Client: The target is an EthD domain-containing protein from Chloroflexota.

Target sequence: MHKLVILVEPLDDEQAFDDIWPHFLHLSERMPGLQREATCRVEDVLYGRYQLAFIHELYFESAAAIQAAMISPDGQAAGELLQKMTAGRMTLLIADHKEDELENIRKYHQPANSDDRTRRA

Starting minibinder: QEKYRKMTPEELRREARYNRRQYRKYRRRVKRLRAAGDYDRVFETFVVELHHLSALYQVEALM

This is the structural model for those sequences.
Amino acid sequence: MHKLVILVEPLDDEQAFDDIWPHFLHLSERMPGLQREATCRVEDVLYGRYQLAFIHELYFESAAAIQAAMISPDGQAAGELLQKMTAGRMTLLIADHKEDELENIRKYHQPANSDDRTRRA
Amino acid sequence: QEKYRKMTPEELRREARYNRRQYRKYRRRVKRLRAAGDYDRVFETFVVELHHLSALYQVEALM
């Protein structure tokens, strides 16, 4: 699974951004191949050289699906609107997204029929 | 955007004209490439278009 990630820097006029955001969603949600979206407002940057206020993630089956979505009419309009509403203070990136559940991780670390290993540590 | 903060008003105007010209140039090229069905080149060209649009808006915010 791949995702298109939108990283937005702190903006001078957050209300103007919030006012336009539903129009961006209308366009981006119509992109072909979109499977899931996630939005995060950054509450605190604990450490690092980059300041971010907002993160939006758009999930697709592949990097090729992201490219097809971005060049669709709705994808192009969404991308141009995003540049305008952020005054260009944003980053787009494509990521290979992999998830694993904690239960699956613990299962791989505890071989079957070897219960003494879990109690020694 | 740090480099733009160091520019004079005249330098900012020149930068804005340059990026506006490039944005329009690449936007037209995206349209032509899409009509030709060359979707790999459409994508690469659209990324360049967005780069110049980003720069244009960043410069304009300082003017």

Consultant: The structures and binding outcomes here are all computed predictions, with no assay behind them.

Client: What does p.Phe46Ser/p.Leu50Tyr/p.Leu53Asp do to the binder?

Consultant: Predicted affinity falls sharply, so the starting design remains the baseline. In the binder's third helix, Phe46 rests against target Met70 and Gln76, Leu53 lies against target Glu80 and Gln83, and Leu50 grazes the surface nearby. The variant has no reliable bound arrangement. Losing two hydrophobic side chains and putting an acid near Glu80 could both contribute.

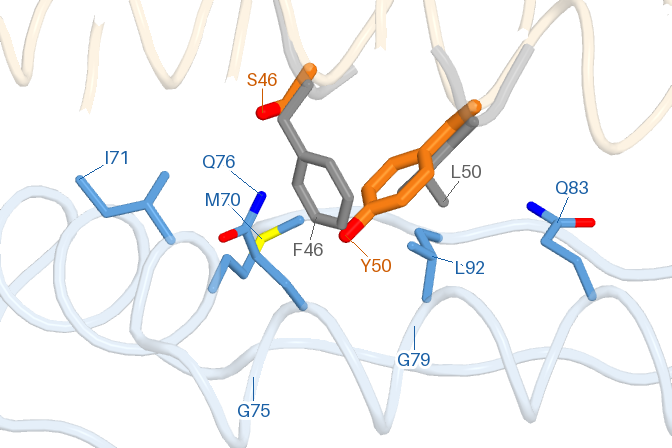
Binder mutations p.Leu50Tyr/p.Phe46Ser are overlaid on the earlier pose near target Met70, Gln76 and Gln83, with old side chains gray, new ones orange and target residues blue. Each close-up shows one of several predicted models, with close polar atoms joined by dashes; some don't hold up in repeat predictions, and the text doesn't count them.

Client: What about p.Gln1Met/p.Val30Leu/p.Gln58Glu?

Consultant: That variant is far less likely to bind, by the model, and cannot be placed with confidence. In the baseline, binder Gln58 hydrogen-bonds to the backbone of target Gly88, Val30 brushes target Gln76, and Gln1 has no steady partner. Glutamate lacks glutamine's hydrogen-bond donor, which may matter here, though the three effects are not separated.

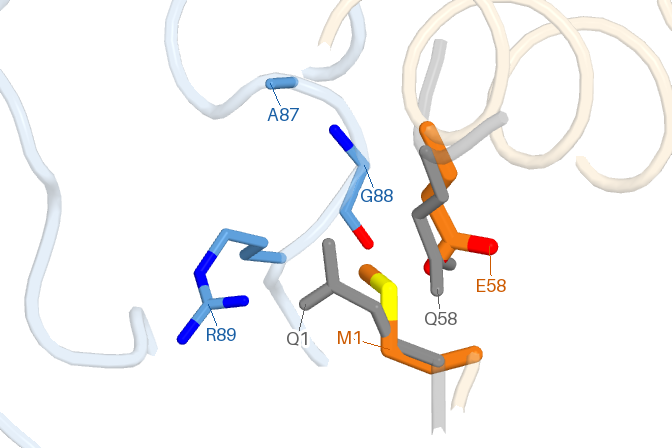
The view shows p.Gln58Glu/p.Gln1Met with target Ala87, Gly88 and Arg89.

Client: How does p.Phe46Leu/p.Tyr57Phe fare?

Consultant: It is predicted to impair binding severely. Binder Tyr57 normally lies across target Gln83, Lys84 and Ala87, and phenylalanine keeps its ring but drops the hydroxyl. Leucine at binder position 46 stays hydrophobic but loses the broad aromatic face. No dependable pose emerges, suggesting that at least one site needs more than a similar side chain.

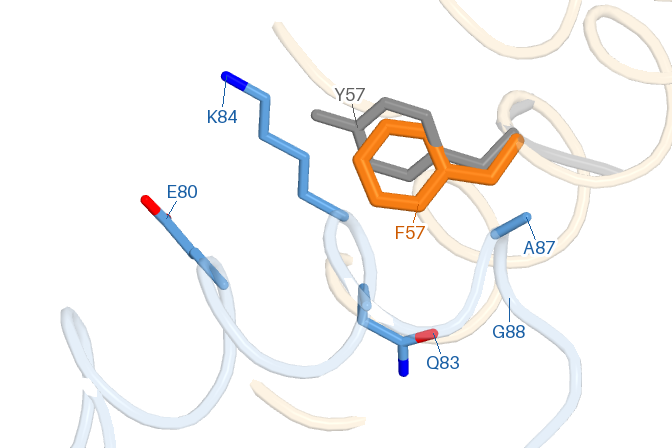
Here p.Tyr57Phe is laid onto the earlier pose beside target Gln83, Lys84 and Ala87.

Client: And p.Phe46Gln alone?

Consultant: Predicted binding is much weaker, with no trustworthy pose. This round isolates binder Phe46. A flexible polar amide is presumably a poor substitute for a ring that covers target Met70 and Gln76.

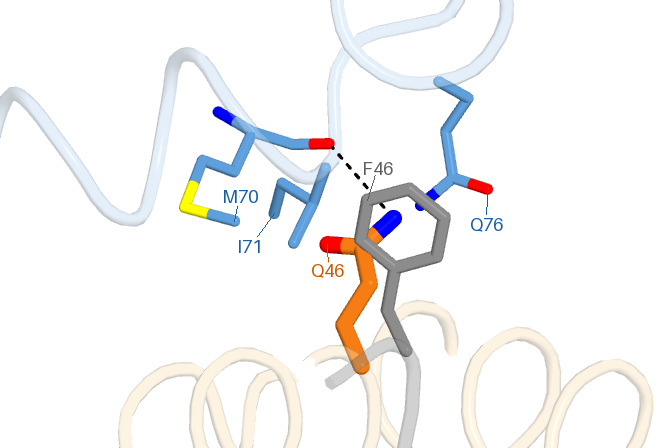
Target Met70, Ile71 and Gln76 appear around p.Phe46Gln.

Client: What happens with p.Val30Glu/p.Val42Leu/p.Leu53Ile?

Consultant: The combination is computed to be highly unfavorable. It adds charge near target Gln76, enlarges the binder residue that meets target Ile71, and moves the branch point of the one against target Glu80 and Gln83. Crowding or a partly buried charge might be responsible, but the variant's placement is too uncertain to tell.

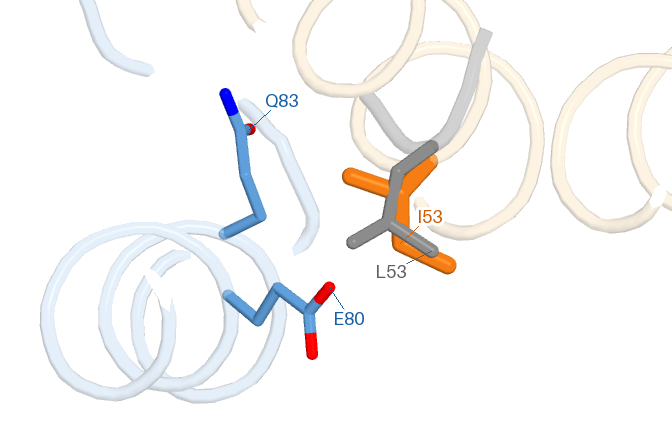
An overlay on the earlier pose shows p.Leu53Ile by target Glu80 and Gln83.

Client: What is the result for p.Glu49Asn/p.Ser54His?

Consultant: Predicted affinity drops steeply, and no convincing complex forms. Binder Glu49 sits close to target Glu80, so removing its charge might be expected to ease repulsion. However, binder Ser54 hydrogen-bonds to the backbone of target Gly88, and a histidine ring may not fit where that small hydroxyl does.

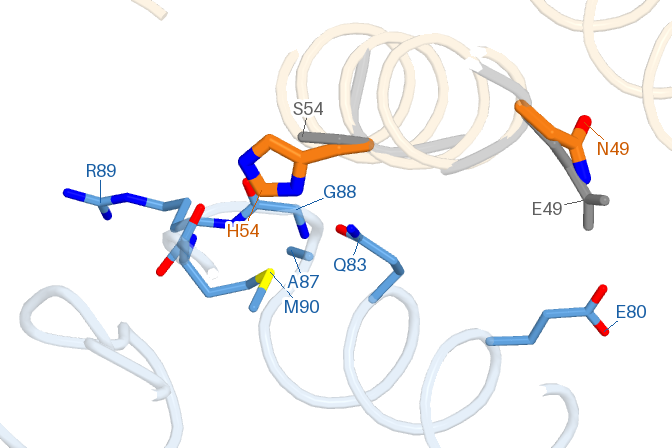
The pair p.Ser54His/p.Glu49Asn is superimposed on the earlier pose near target Glu80, Gln83 and Gly88.

Client: What about p.Arg34Leu?

Consultant: Predicted affinity rises, and this becomes the baseline. Arg34, in the binder's second helix, hydrogen-bonds to target Gln76 and the backbone of target Ile71, whereas leucine only skims both. Those contacts do not explain the gain. Possibly a compact nonpolar side chain costs less to hold beside Ile71 than a long charged one.

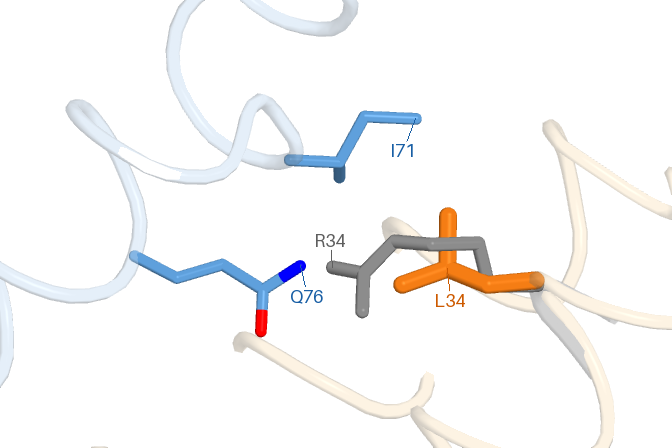
This close-up shows p.Arg34Leu with target Ile71 and Gln76.

Client: How does p.Phe46Thr/p.Ser54Gln compare with that baseline?

Consultant: By the model, it is much less likely to bind, and its position on the target is unresolved. Threonine offers far less surface than binder Phe46 does to target Met70 and Gln76. Glutamine can hydrogen-bond, but may be too long to reproduce serine's link to target Gly88.

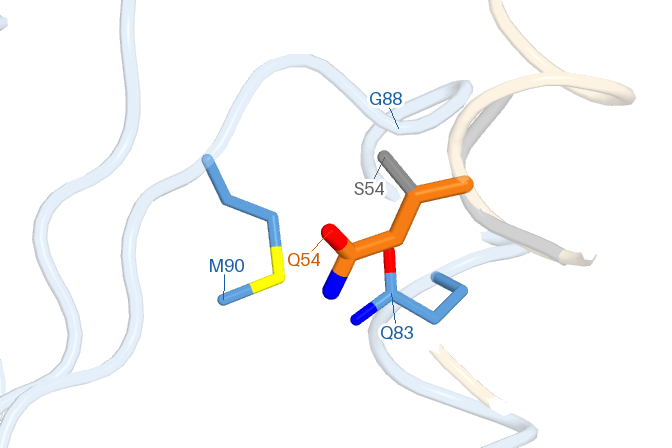
On the earlier pose, p.Ser54Gln is drawn with target Gln83, Gly88 and Met90.

Client: And p.Val30Thr/p.Ser54Leu?

Consultant: Predicted binding weakens greatly, again without a reliable pose. Threonine roughly preserves the shape of binder Val30, at the edge of the interface, while leucine removes the hydroxyl that bonds to target Gly88. Position 54 is the likelier cause, although it does not change alone.

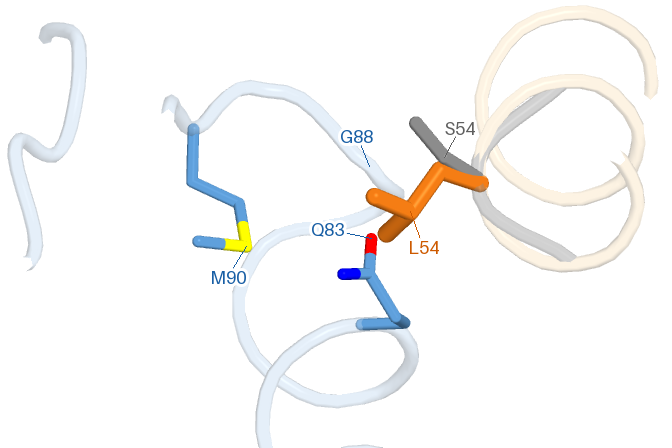
Target Gln83, Gly88 and Met90 are shown with p.Ser54Leu overlaid on the earlier pose.

Client: What comes of p.Arg27Asn/p.Phe46Arg/p.Leu53Met?

Consultant: It brings a large fall in predicted affinity. Binder Arg27 only grazes target Glu80 in this baseline, and methionine keeps position 53 hydrophobic. With no credible pose to inspect, suspicion falls mainly on replacing the binder's Phe46 ring with a charge beside target Met70.

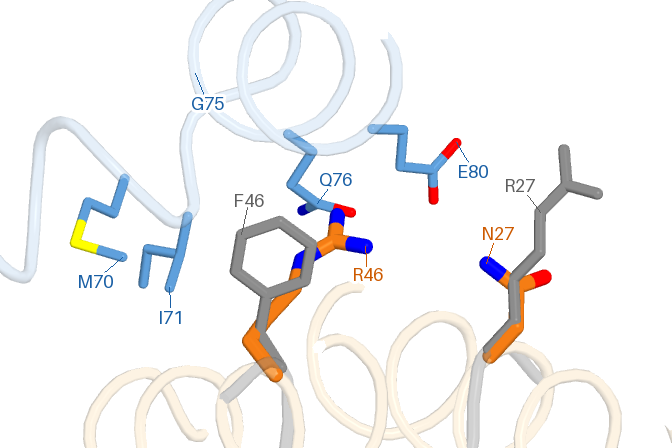
The earlier pose carries an overlay of p.Phe46Arg/p.Arg27Asn near target Met70, Gln76 and Glu80.

Client: What does p.Tyr23Phe/p.Arg27Lys/p.Tyr39Met do?

Consultant: It is predicted to improve binding, and all three mutations enter the baseline. In the binder's second helix, Lys27 makes a salt bridge with target Glu80, which the arginine had hardly reached in the previous baseline. Binder residue 23 touches Glu80 lightly with either ring, and Met39 has less contact with target Ile71 than tyrosine does. The salt bridge is a plausible source of the gain, but it is not isolated.

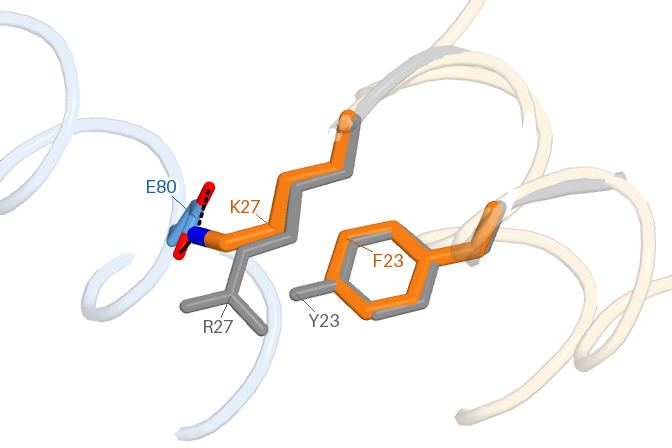
Target Glu80 is drawn with p.Tyr23Phe/p.Arg27Lys.

Client: How about p.Met39Tyr/p.Val42Ala?

Consultant: Predicted binding is stronger, so both are carried forward. The restored binder Tyr39 settles against target Ile71, while Ala42 largely gives up valine's contact there. Binder Leu34 now also packs against Ile71, and binder Gln1 loses its packing with target Arg89. A smaller residue at 42 may let its neighbors close around Ile71, though tyrosine's return could itself account for the gain.

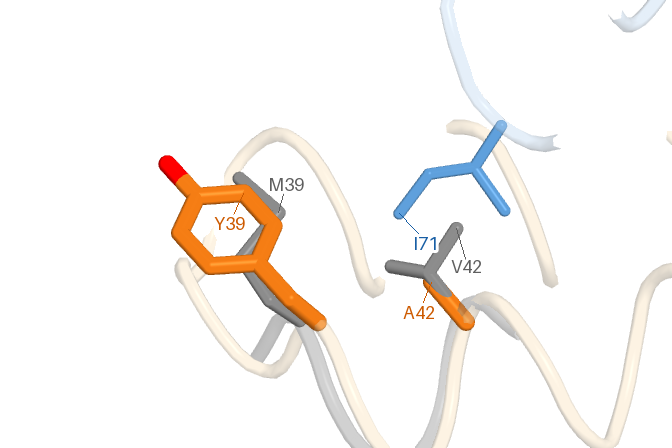
The mutations p.Met39Tyr/p.Val42Ala appear beside target Ile71.

Client: What is the effect of p.Arg13Ala?

Consultant: Predicted affinity is essentially unchanged, and the baseline keeps Arg13. Neither side chain at this second-helix position of the binder makes steady contact with the target, which fits the neutral result.

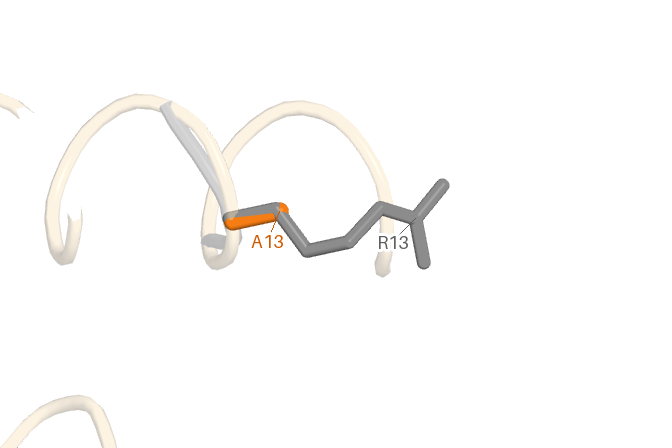
The site of p.Arg13Ala is shown, with no target residue near enough to draw.

Client: And p.Gln1Phe?

Consultant: Predicted binding stays about level, so the mutation is not kept. At the binder's N-terminus, phenylalanine lies against target Arg89, which glutamine only brushes. An added contact on a potentially mobile chain end may be worth little.

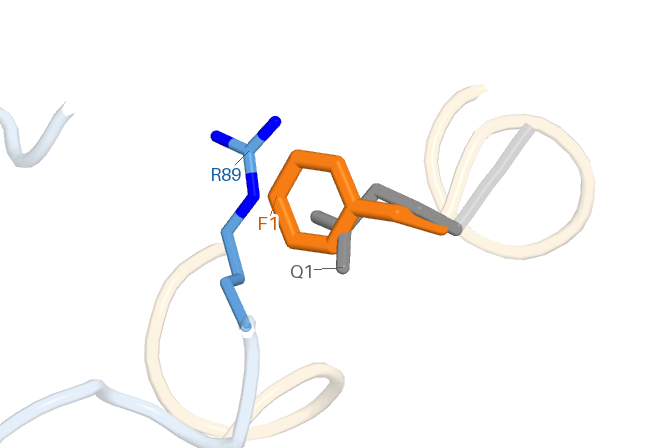
Here p.Gln1Phe is seen with target Arg89.

Client: How does p.Tyr39Ser/p.Leu53Arg turn out?

Consultant: It is computed to be strongly unfavorable. Binder Arg53 keeps leucine's packing and adds a salt bridge to target Glu80 and a hydrogen bond to target Gln83. Other new contacts arise with target Ile71, Gln83 and Ala87. However, binder Ser39 scarcely reaches Ile71, and binder Phe23 and Leu50 stop packing against Glu80. The lost packing may outweigh the new polar bonds, which must compete with water.

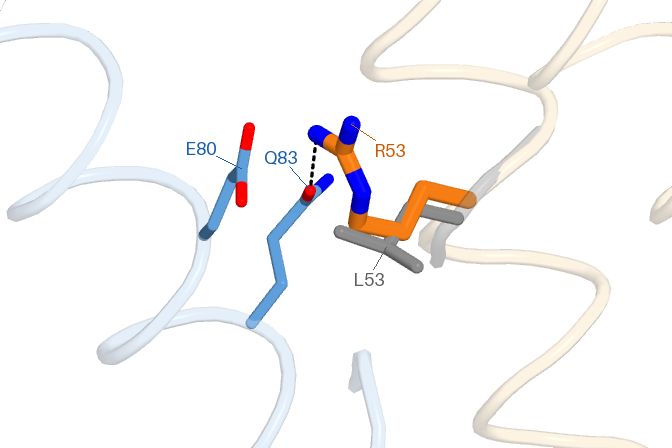
Target Glu80 and Gln83 are pictured with p.Leu53Arg.

Client: What about p.Lys27Asn/p.Leu50Thr?

Consultant: Predicted affinity falls a long way. Short, neutral Asn27 loses the binder's salt bridge to target Glu80. Binder residue 50 trades leucine's packing on Glu80 for threonine's on target Gln83, and binder Phe23 also loses its hold on Glu80. Binder Phe46 gains contact with target Ile71, but that apparently cannot offset the losses around the glutamate.

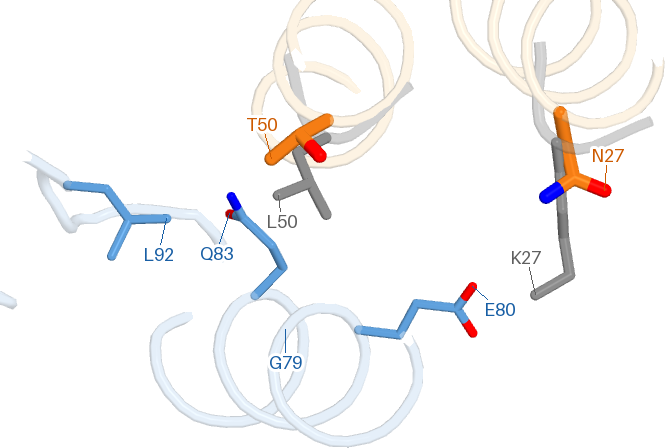
The view shows p.Leu50Thr/p.Lys27Asn with target Gly79, Glu80, Gln83 and Leu92.

Client: And p.Lys27Arg/p.Leu34Glu/p.Tyr39Ala?

Consultant: The model makes this variant far less likely to bind. The binder adopts a different pose, in which Arg27 and Glu34 have no steady partners and Ala39 makes a backbone hydrogen bond to target Gln83. Gone are the lysine's salt bridge to target Glu80 and the leucine and tyrosine packing on target Ile71, which may have held the original orientation.

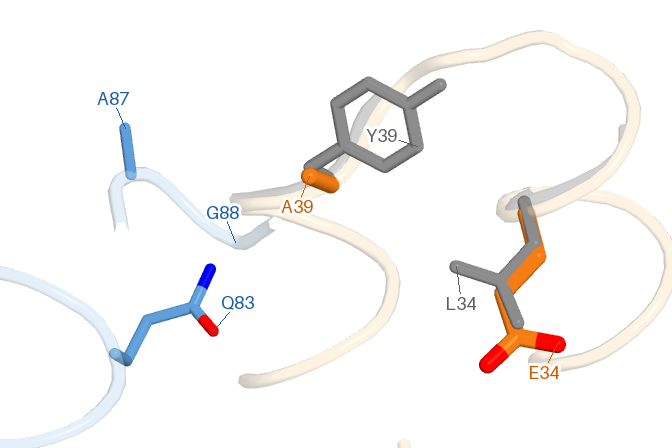
With the old binder laid onto the new pose, p.Tyr39Ala/p.Leu34Glu is shown with target Gln83, Ala87 and Gly88.

Client: Which design is best overall?

Consultant: It is the baseline reached in round twelve, whose predicted binding is far stronger than the starting design's. Its net changes are p.Tyr23Phe/p.Arg27Lys/p.Arg34Leu/p.Val42Ala, and its interface is modelled with confidence.

Final minibinder: QEKYRKMTPEELRREARYNRRQFRKYKRRVKRLLAAGDYDRAFETFVVELHHLSALYQVEALM

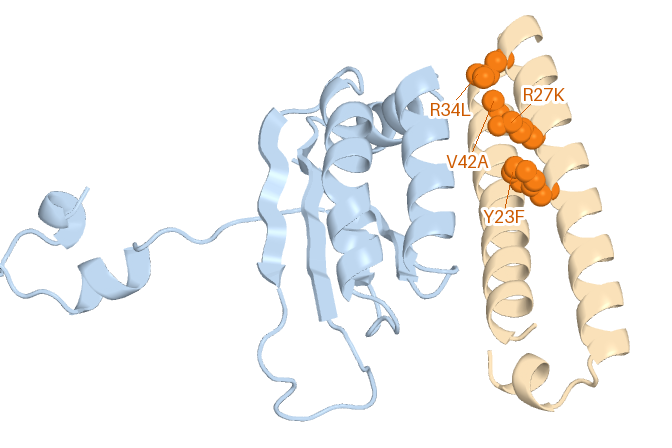
The whole final complex is shown with the target pale blue, the binder pale orange and the side chains that differ from the start as orange spheres.

Client: What does this target want from a binder?

Consultant: The predictions favor hydrophobic cover for target Met70 and Ile71, supplied by aromatic binder residues at 39, 43 and 46 and leucine at 34, with alanine sufficient at 42. Phe46 and Leu34 have the clearest support, since each is examined by a single mutation.

Around target Glu80, they favor a salt bridge from binder Lys27, flanked by nonpolar Phe23, Leu50 and Leu53. Farther along, binder Tyr57 covers target Gln83, Lys84 and Ala87, while the binder's small Ser54 and neutral Gln58 hydrogen-bond to the loop backbone at target Gly88. These preferences rest on combined mutations, so they are less certain individually.

The predictions argue against replacing the ring at binder position 46 and, more tentatively, against enlarging Ser54, placing charge at 53 or 58, or cutting Tyr39 down to a small residue. They favor preserving the packing around target Ile71 and Glu80 over adding polar contacts at its expense.